Biochemist: The target is a bacterial antibiotic biosynthesis monooxygenase: MIARHWRGWTTPENADAYESLLLTHILPGIEKIEGHCGGYLLRKDEPSEVEFIVLNLFDSLDAVKRFAGPDYSVALFEPEALALLSRVETAASHYEVRRAGSSDPDGK

The starting binder is an antibody Fv: VH: QITLKESGPTLVKPTQTLTLTCTFSGFPFVNSGAVISWIRQPPGKALEWLALIGSFGVKSNNPSLKSRLTVTKDTSKNQVVLTMTNMDPVDTATYYCAREGSFSEDVYWGQGTLVTVSS VL: DIQMTQSPSSLSTSVGDRVTITCRASQGITNLLAWYQQKPGKAPKLLIYEANKLASGVASRFSGSGSGTDFTFTISSLQPEDVATYFCQQLGLKEWTFGQGTKLEIK

Folding the sequences together gives this model.
């Protein structure tokens, strides 16, 4: 299982619009990729900027490539996301998942 | 089929305000992550990006022209409107609207409209 | 402000020749760089997106490469129908920028 980690930042003014773009358009599109296994959208509000972490789980590197193409470490951007973001990581980081825990007794 | 079409005056006098409408069809704009951009090209010269408006309401204008440009949308009519104030003969160009979509491959241009600024 | 410097400004060469056009960004950009072909009186046509990906329906003689600040567009074997002006475009934060264009002609 591969985790793909990316960070981006908005101004406080743009944060809610960017989160809505992620929740209603970007993330649903990624979730349809064969081999997508789950993910997290994380948000940290600061006075001058809001940080977003997008963490997506894929069952294999081939699944990551189905989403991101052969040069899979390069970050992908929707056009409206570019206009909302104030700062970005231009590359996504990839990690092998060694353990995934759950505290839900009825867990997945 | 995705289409975009520019409409408005083809002749404008110096100091007048230009209003161009982009009418589009064949795609859902609302919550699509797409933008509609305005681009112009003076005869025989380079393309110049003017402005954009996004499906979630973001707007951005070319910094060199930002005080002259206003972009608005009417999603019920599938329209985006560009307003450009204080027109001058140097603003004579073909004006295009274009849709930019997911991951840059989904790019569609209107046919363009030539706007001549002359007294 | 990100400026895109495209070179050469014009190029005249023969059918079958390899053509190389470059764009240099004034600062590092993502791979969100596109190459367009434009013929007189027509809207630009997308050839290459994300620096090196061929757009649907585009002939395989066209290619792109590069990252960071230096990007290259190549026609492996020039055809008569490739006579056009070519533009690069970067999609960046808050503004999008076109190169100045390269007019390609056949001797």
């Amino acid at each position: 299982m591969i985790a793909r980690h990316w960070r981006g930042w908005t101004t406080p003014e743009n944060a809610d619009a960017y989160e809505s773009l992620l929740l209603t358009h970007i993330l649903p599109g990624i979730e349809k990729i064969e081999g997508h296994c789950g993910g997290y959208l994380l948000r940290k509000d600061e006075p001058s900027e809001v940080e977003f972490i997008v963490l997506n789980l894929f069952d294999s590197l081939d699944a990551v490539k189905r989403f991101a193409g052969p040069d899979y470490s390069v970050a992908l951007f929707e056009p409206e996301a570019l206009a909302l973001l104030s700062r970005v990581e231009t590359a996504a980081s990839h990690y092998e998942v060694r353990r995934a825990g759950s505290s839900d007794p009825d867990g997945k | 089929q995705i289409t975009l079409k520019e409409s408005g005056p083809t002749l404008v006098k110096p100091t007048q305000t230009l209003t161009l409408t982009c009418t589009f069809s064949g795609f859902p704009f609302v919550n699509s992550g797409a933008v509609i951009s305005w681009i112009r090209q003076p005869p025989g010269k380079a393309l110049e990006w003017l402005a954009l408006i996004g499906s979630f309401g973001v707007k951005s204008n070319n910094p060199s022209l930002k005080s002259r440009l206003t972009v608005t949308k009417d999603t019920s009519k599938n329209q985006v409107v560009l307003t450009m104030t204080n027109m001058d003969p140097v603003d004579t160009a073909t004006y295009y609207c274009a849709r930019e979509g997911s991951f840059s491959e989904d790019v569609y241009w209107g046919q363009g409209t030539l706007v001549t600024v002359s007294s | 402000d990100i400026q895109m410097t495209q070179s050469p400004s014009s190029l005249s060469t023969s059918v079958g020749d390899r053509v190389t056009i470059t764009c240099r960004a004034s600062q590092g950009i993502t791979n969100l760089l596109a190459w367009y072909q434009q013929k007189p009186g027509k809207a630009p046509k997308l050839l290459i997106y994300e620096a090196n990906k061929l757009a649907s329906g585009v002939a395989s003689r066209f290619s792109g490469s590069g990252s960071g600040t230096d990007f290259t567009f190549t026609i492996s074997s020039l055809q008569p129908e490739d006579v056009a002006t070519y533009f690069c475009q970067q999609l960046g934060l808050k503004e999008w920028t076109f190169g100045q264009g390269t007019k390609l002609e056949i001797k």

Where do they meet?

Structural biologist: Mainly along target residues L76 to T90, where a short helix presents P79, E80, L82, A83 and L84, and at a second helical stretch around L21 and H25. Binder residues carry HC or LC for the heavy or light chain, each numbered sequentially; unprefixed residues are the target's. Initially, CDR-H1 and CDR-H2 gather around E80, CDR-H3 reaches F67, L76 and P79, and the LC covers L82 and its surroundings. Nothing here is measured: both the structures and the outcomes are computed predictions.

Biochemist: What does HC F103H do in CDR-H3?

Structural biologist: It is predicted to be highly advantageous and becomes the incumbent, the design to beat. The phenylalanine lies against target F67 and L76, whereas the histidine has no lasting partner. Elsewhere, HC L52 gains A83 and HC V58 gains L21, while hydrogen bonds from HC S32 to H25 and the HC S55 side chain to E80 disappear. These contacts do not readily explain so large a gain.

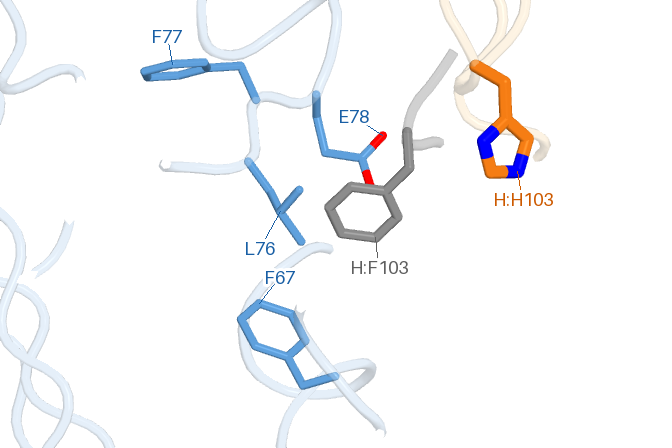
HC F103H beside target F67, L76, F77 and E78, with the old side chain gray, the new one orange and target residues blue. Throughout, dashed lines are the polar contacts of just the one model drawn; the text goes by what most predictions agree on, which may be fewer bonds.

Biochemist: What about HC V35Q/LC L93M, in CDR-H1 and CDR-L3?

Structural biologist: That pair is far inferior by the score. In the incumbent, HC V35 rests on target P79 and E80, and LC L93 lies along L85 through V88. The variant cannot be placed reliably. A longer, polar glutamine may fit poorly against proline, or flexible methionine may replace leucine badly, but the round cannot separate them.

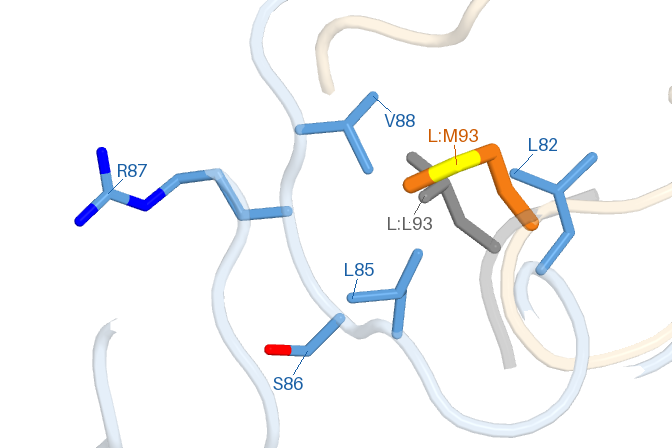
LC L93M with target L82, L85, S86, R87 and V88.

Biochemist: And HC N31L/LC G92F, in those same loops?

Structural biologist: It is predicted to diminish binding. HC position 31 only grazes target H25 with either side chain. LC G92 skims L82, while its phenylalanine replacement reaches V88 and T90. Added contact is evidently no guarantee of improvement, and the cause of the decline is unclear.

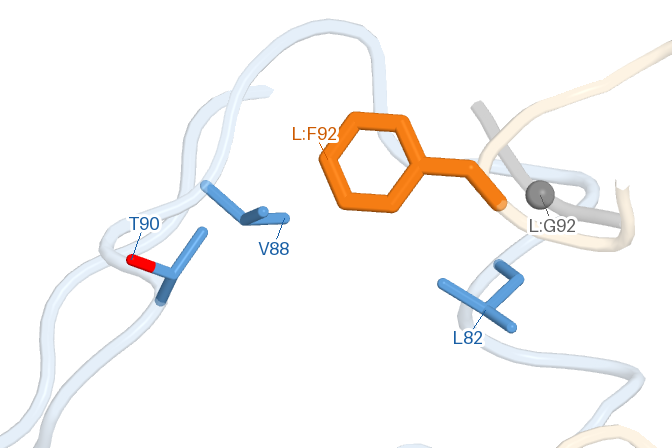
LC G92F near target L82, V88 and T90.

Biochemist: How does HC V58A/S104F, in CDR-H2 and CDR-H3, fare?

Structural biologist: It is predicted to boost binding greatly, and both changes carry forward. HC A58 gives up the valine's contact with target L21 and adds A83, keeping L84 and the backbone hydrogen bond to E80. HC S104 has no stable contact, but phenylalanine there meets F77, E78, P79 and L82. Covering that largely nonpolar patch plausibly helps, although the binder also shifts its pose and neither change is isolated here.

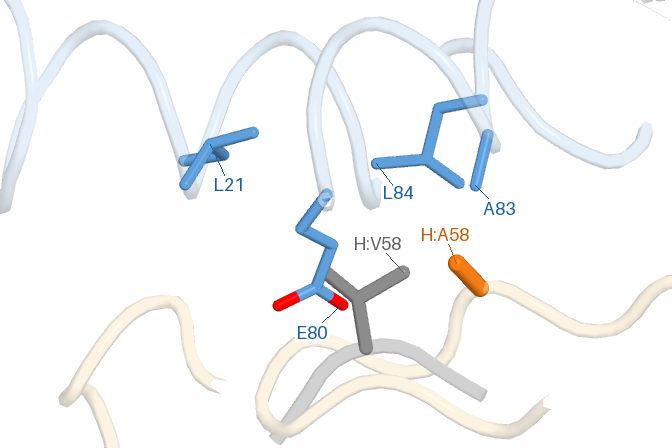
HC V58A among target L21, E80, A83 and L84.

Biochemist: What comes of HC E100Y/H103F, both in CDR-H3?

Structural biologist: This round is superior by the score and supplies the new incumbent. HC Y100 sits against target P79 as the glutamate does, but removes a negative charge near the acidic E78 and E80. The restored HC F103 lies along L76, F77 and E78, with a backbone hydrogen bond to E78, where histidine merely brushes P79. Backbone bonds also form from HC G33 to E80 and HC S102 to E78. Since histidine wins the first round, either the preference depends on the surroundings or tyrosine supplies the gain.

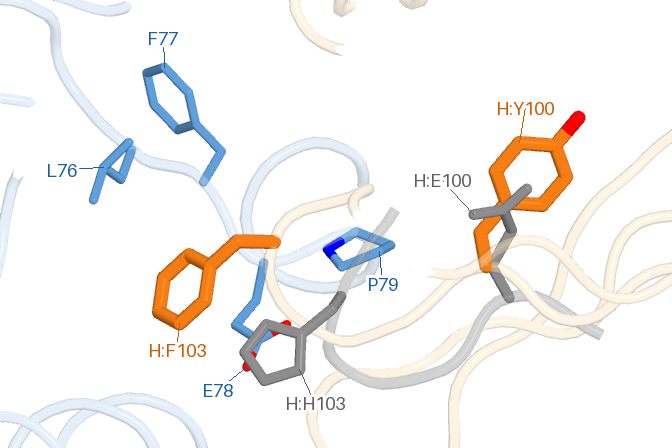
HC E100Y/H103F with target L76, F77, E78 and P79.

Biochemist: What happens with HC G54K in CDR-H2?

Structural biologist: It is predicted to be severely damaging. The glycine sits at the edge of target E80, and the lysine variant has no dependable pose. Opposite charges might look attractive, but the neighboring loop residues hold E80 through backbone hydrogen bonds, and a long side chain probably crowds or distorts that arrangement.

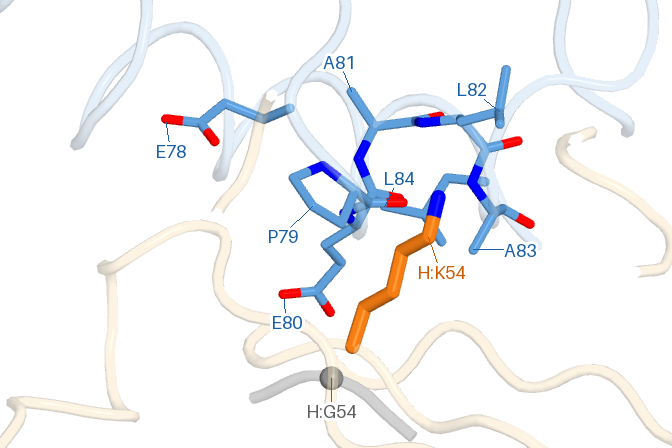
HC G54K laid onto the earlier design's pose, with target E78 through L84.

Biochemist: And HC A58R, further along that loop?

Structural biologist: By the score, it is far inferior. Alanine tucks against target E80 and L84, while the arginine variant yields no trustworthy placement. With valine also replaced in a successful pair, I infer that room here is limited.

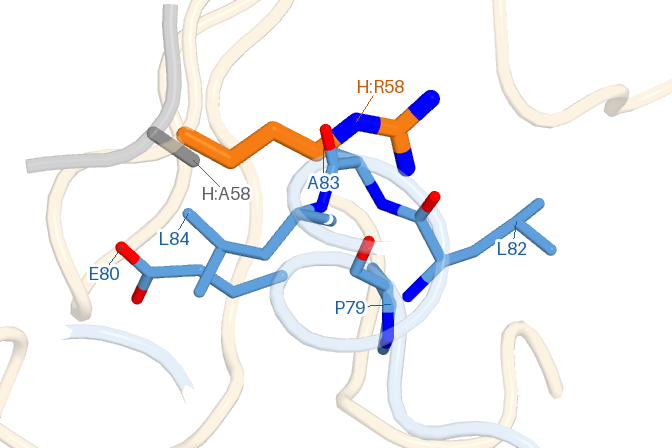
HC A58R laid onto the earlier design's pose, with target P79, E80, L82, A83 and L84.

Biochemist: How does HC F104L compare?

Structural biologist: It is predicted to be harmful. The ring covers target F77, P79 and L82, whereas leucine holds no consistent contact. The backbone bonds from HC G33 and HC S102 vanish too, despite some new contacts elsewhere. This single change suggests that hydrophobicity alone is insufficient and that the ring's reach or flat face matters.

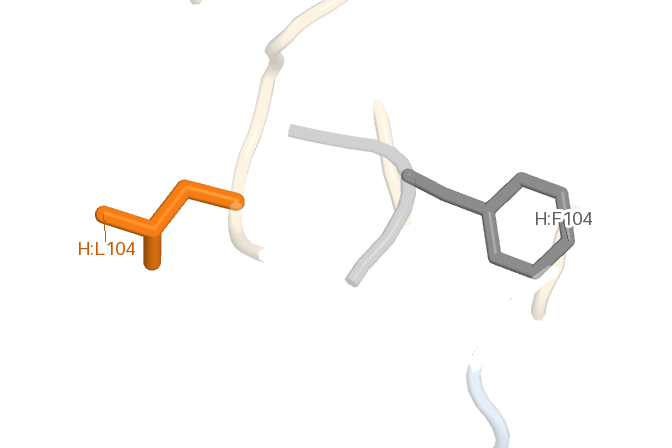
HC F104L, with the old binder laid onto the new pose and no target residue close enough to draw.

Biochemist: What about HC G101V/F104S in CDR-H3?

Structural biologist: Predicted binding diminishes. Glycine and valine at HC position 101 both just skim target E78 and P79, while serine forfeits the ring's contacts. The same two backbone bonds go. That resembles the leucine result, though the valine may contribute.

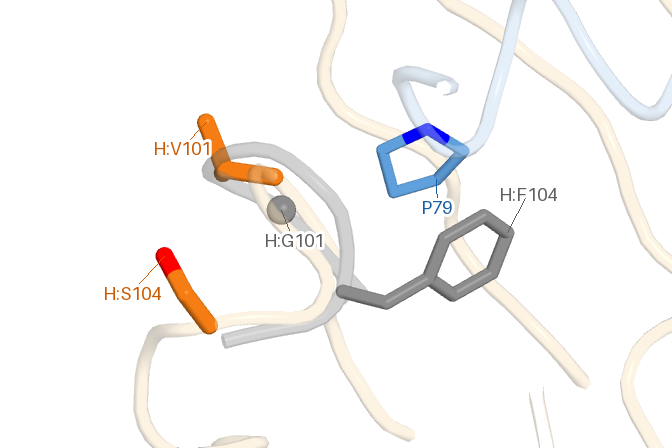
HC G101V/F104S near target P79, with the old binder laid onto the new pose.

Biochemist: What does HC F56I do in CDR-H2?

Structural biologist: It is predicted to be tolerated, about level with the incumbent, which stays. Phenylalanine spans target S20, L21, T24 and E80; isoleucine settles against A17 and L21. Both keep the backbone hydrogen bond to E80, so a smaller nonpolar group seems adequate.

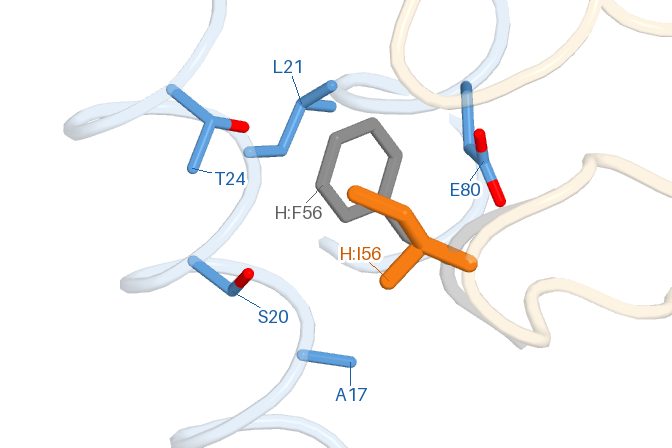
HC F56I with target A17, S20, L21, T24 and E80.

Biochemist: And HC G33L/F104M, in CDR-H1 and CDR-H3?

Structural biologist: The pair is inferior by the score. Leucine reaches target H25 and E78, but the glycine's main-chain hydrogen bond with the E80 backbone is lost, as is the HC S32 bond to H25. Methionine only brushes P79, leaving the ring's patch largely uncovered. Either change could be responsible.

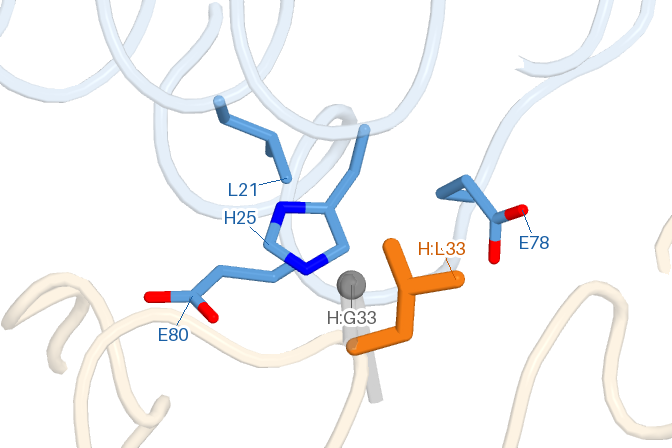
HC G33L beside target L21, H25, E78 and E80.

Biochemist: How does HC V35A/F103G turn out?

Structural biologist: It is predicted to be damaging. Alanine loses the valine's hold on target P79 and E80. Glycine gives up the contacts along L76 to E78, including the backbone bond, and scarcely reaches P79. Both remove nonpolar surface, so the cost cannot be assigned to one.

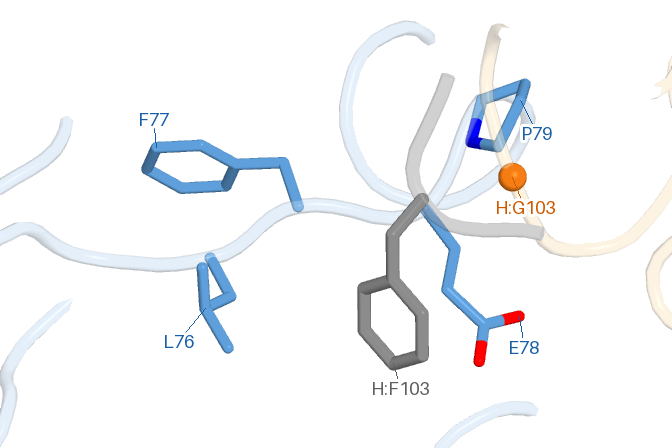
HC F103G with target L76, F77, E78 and P79.

Biochemist: What about HC F56V/LC N31S, the latter in CDR-L1?

Structural biologist: It is predicted to be harmless but brings no clear gain, so the incumbent remains. Valine trades the ring's contacts with target S20, L21 and T24 for A17, retaining both packing and the backbone bond at E80. LC position 31 has no regular partner before or after.

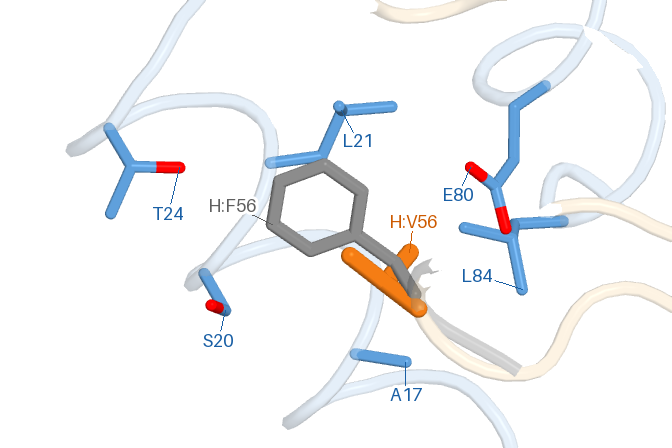
HC F56V among target A17, S20, L21, T24, E80 and L84.

Biochemist: And HC F56S/F103N?

Structural biologist: That combination is predicted to be harmful. Serine hydrogen-bonds to target E80 but loses the ring's packing, and the backbone bonds from HC G57 and HC A58 to E80 disappear. Asparagine leaves L76 through E78 and only grazes P79. Small polar groups may suit these surfaces poorly, though their separate effects are unknown.

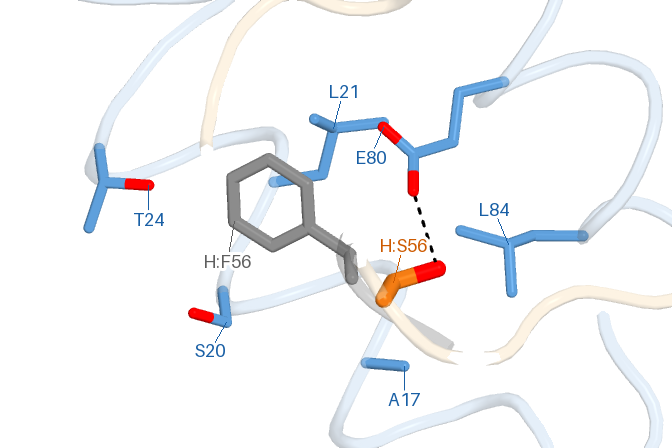
HC F56S among target A17, S20, L21, T24, E80 and L84.

Biochemist: What follows from HC S55R/S102T, in CDR-H2 and CDR-H3?

Structural biologist: It comes out inferior by the score. The two positions keep their backbone bonds, to target E80 and E78 respectively. The losses lie elsewhere: HC N31 and HC F56 leave T24, and HC S32 loses its bond to H25. Added bulk may nudge the loops away from that helix.

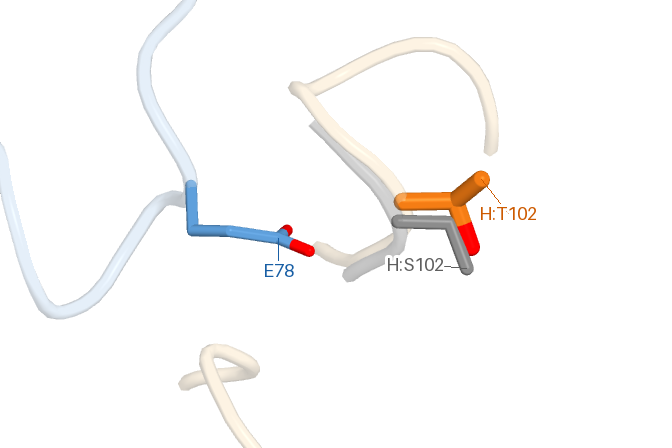
HC S102T beside target E78.

Biochemist: Which design is best overall?

Structural biologist: The one carrying HC V58A/E100Y/S104F, with HC F103 restored and the LC unchanged. It is far superior to the start by the score, and its interface is predicted with confidence: VH: QITLKESGPTLVKPTQTLTLTCTFSGFPFVNSGAVISWIRQPPGKALEWLALIGSFGAKSNNPSLKSRLTVTKDTSKNQVVLTMTNMDPVDTATYYCARYGSFFEDVYWGQGTLVTVSS VL: DIQMTQSPSSLSTSVGDRVTITCRASQGITNLLAWYQQKPGKAPKLLIYEANKLASGVASRFSGSGSGTDFTFTISSLQPEDVATYFCQQLGLKEWTFGQGTKLEIK

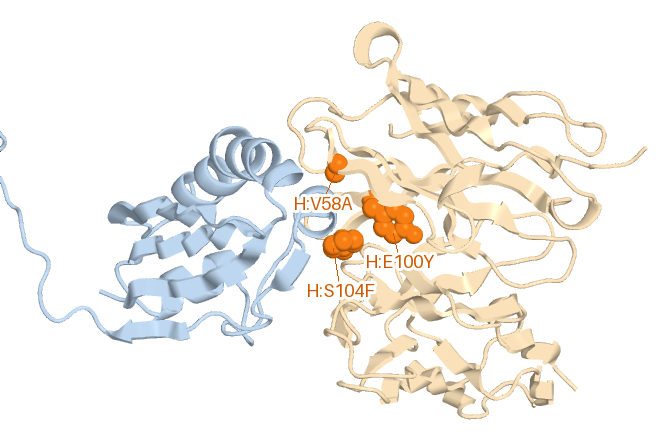
The whole final complex, with the target pale blue, the binder pale orange and side chains that differ from the start as orange spheres.

Biochemist: So what does this target want from a binder?

Structural biologist: The predictions favor backbone hydrogen bonds to target E78 and E80, surrounded by nonpolar packing. The clearest side-chain preferences are phenylalanine at HC 104, over F77, P79 and L82, glycine at HC 54 and a small residue at HC 58. HC 56 accepts phenylalanine, isoleucine or valine.

Paired changes give more tentative support to HC G33, HC V35, HC Y100 and LC L93. HC F103 fits the final interface, although histidine is strongly favored in the starting context. The predictions argue against shrinking HC F104 and, most sharply, against long, positively charged side chains at HC 54 or HC 58, however inviting the charge on E80 appears.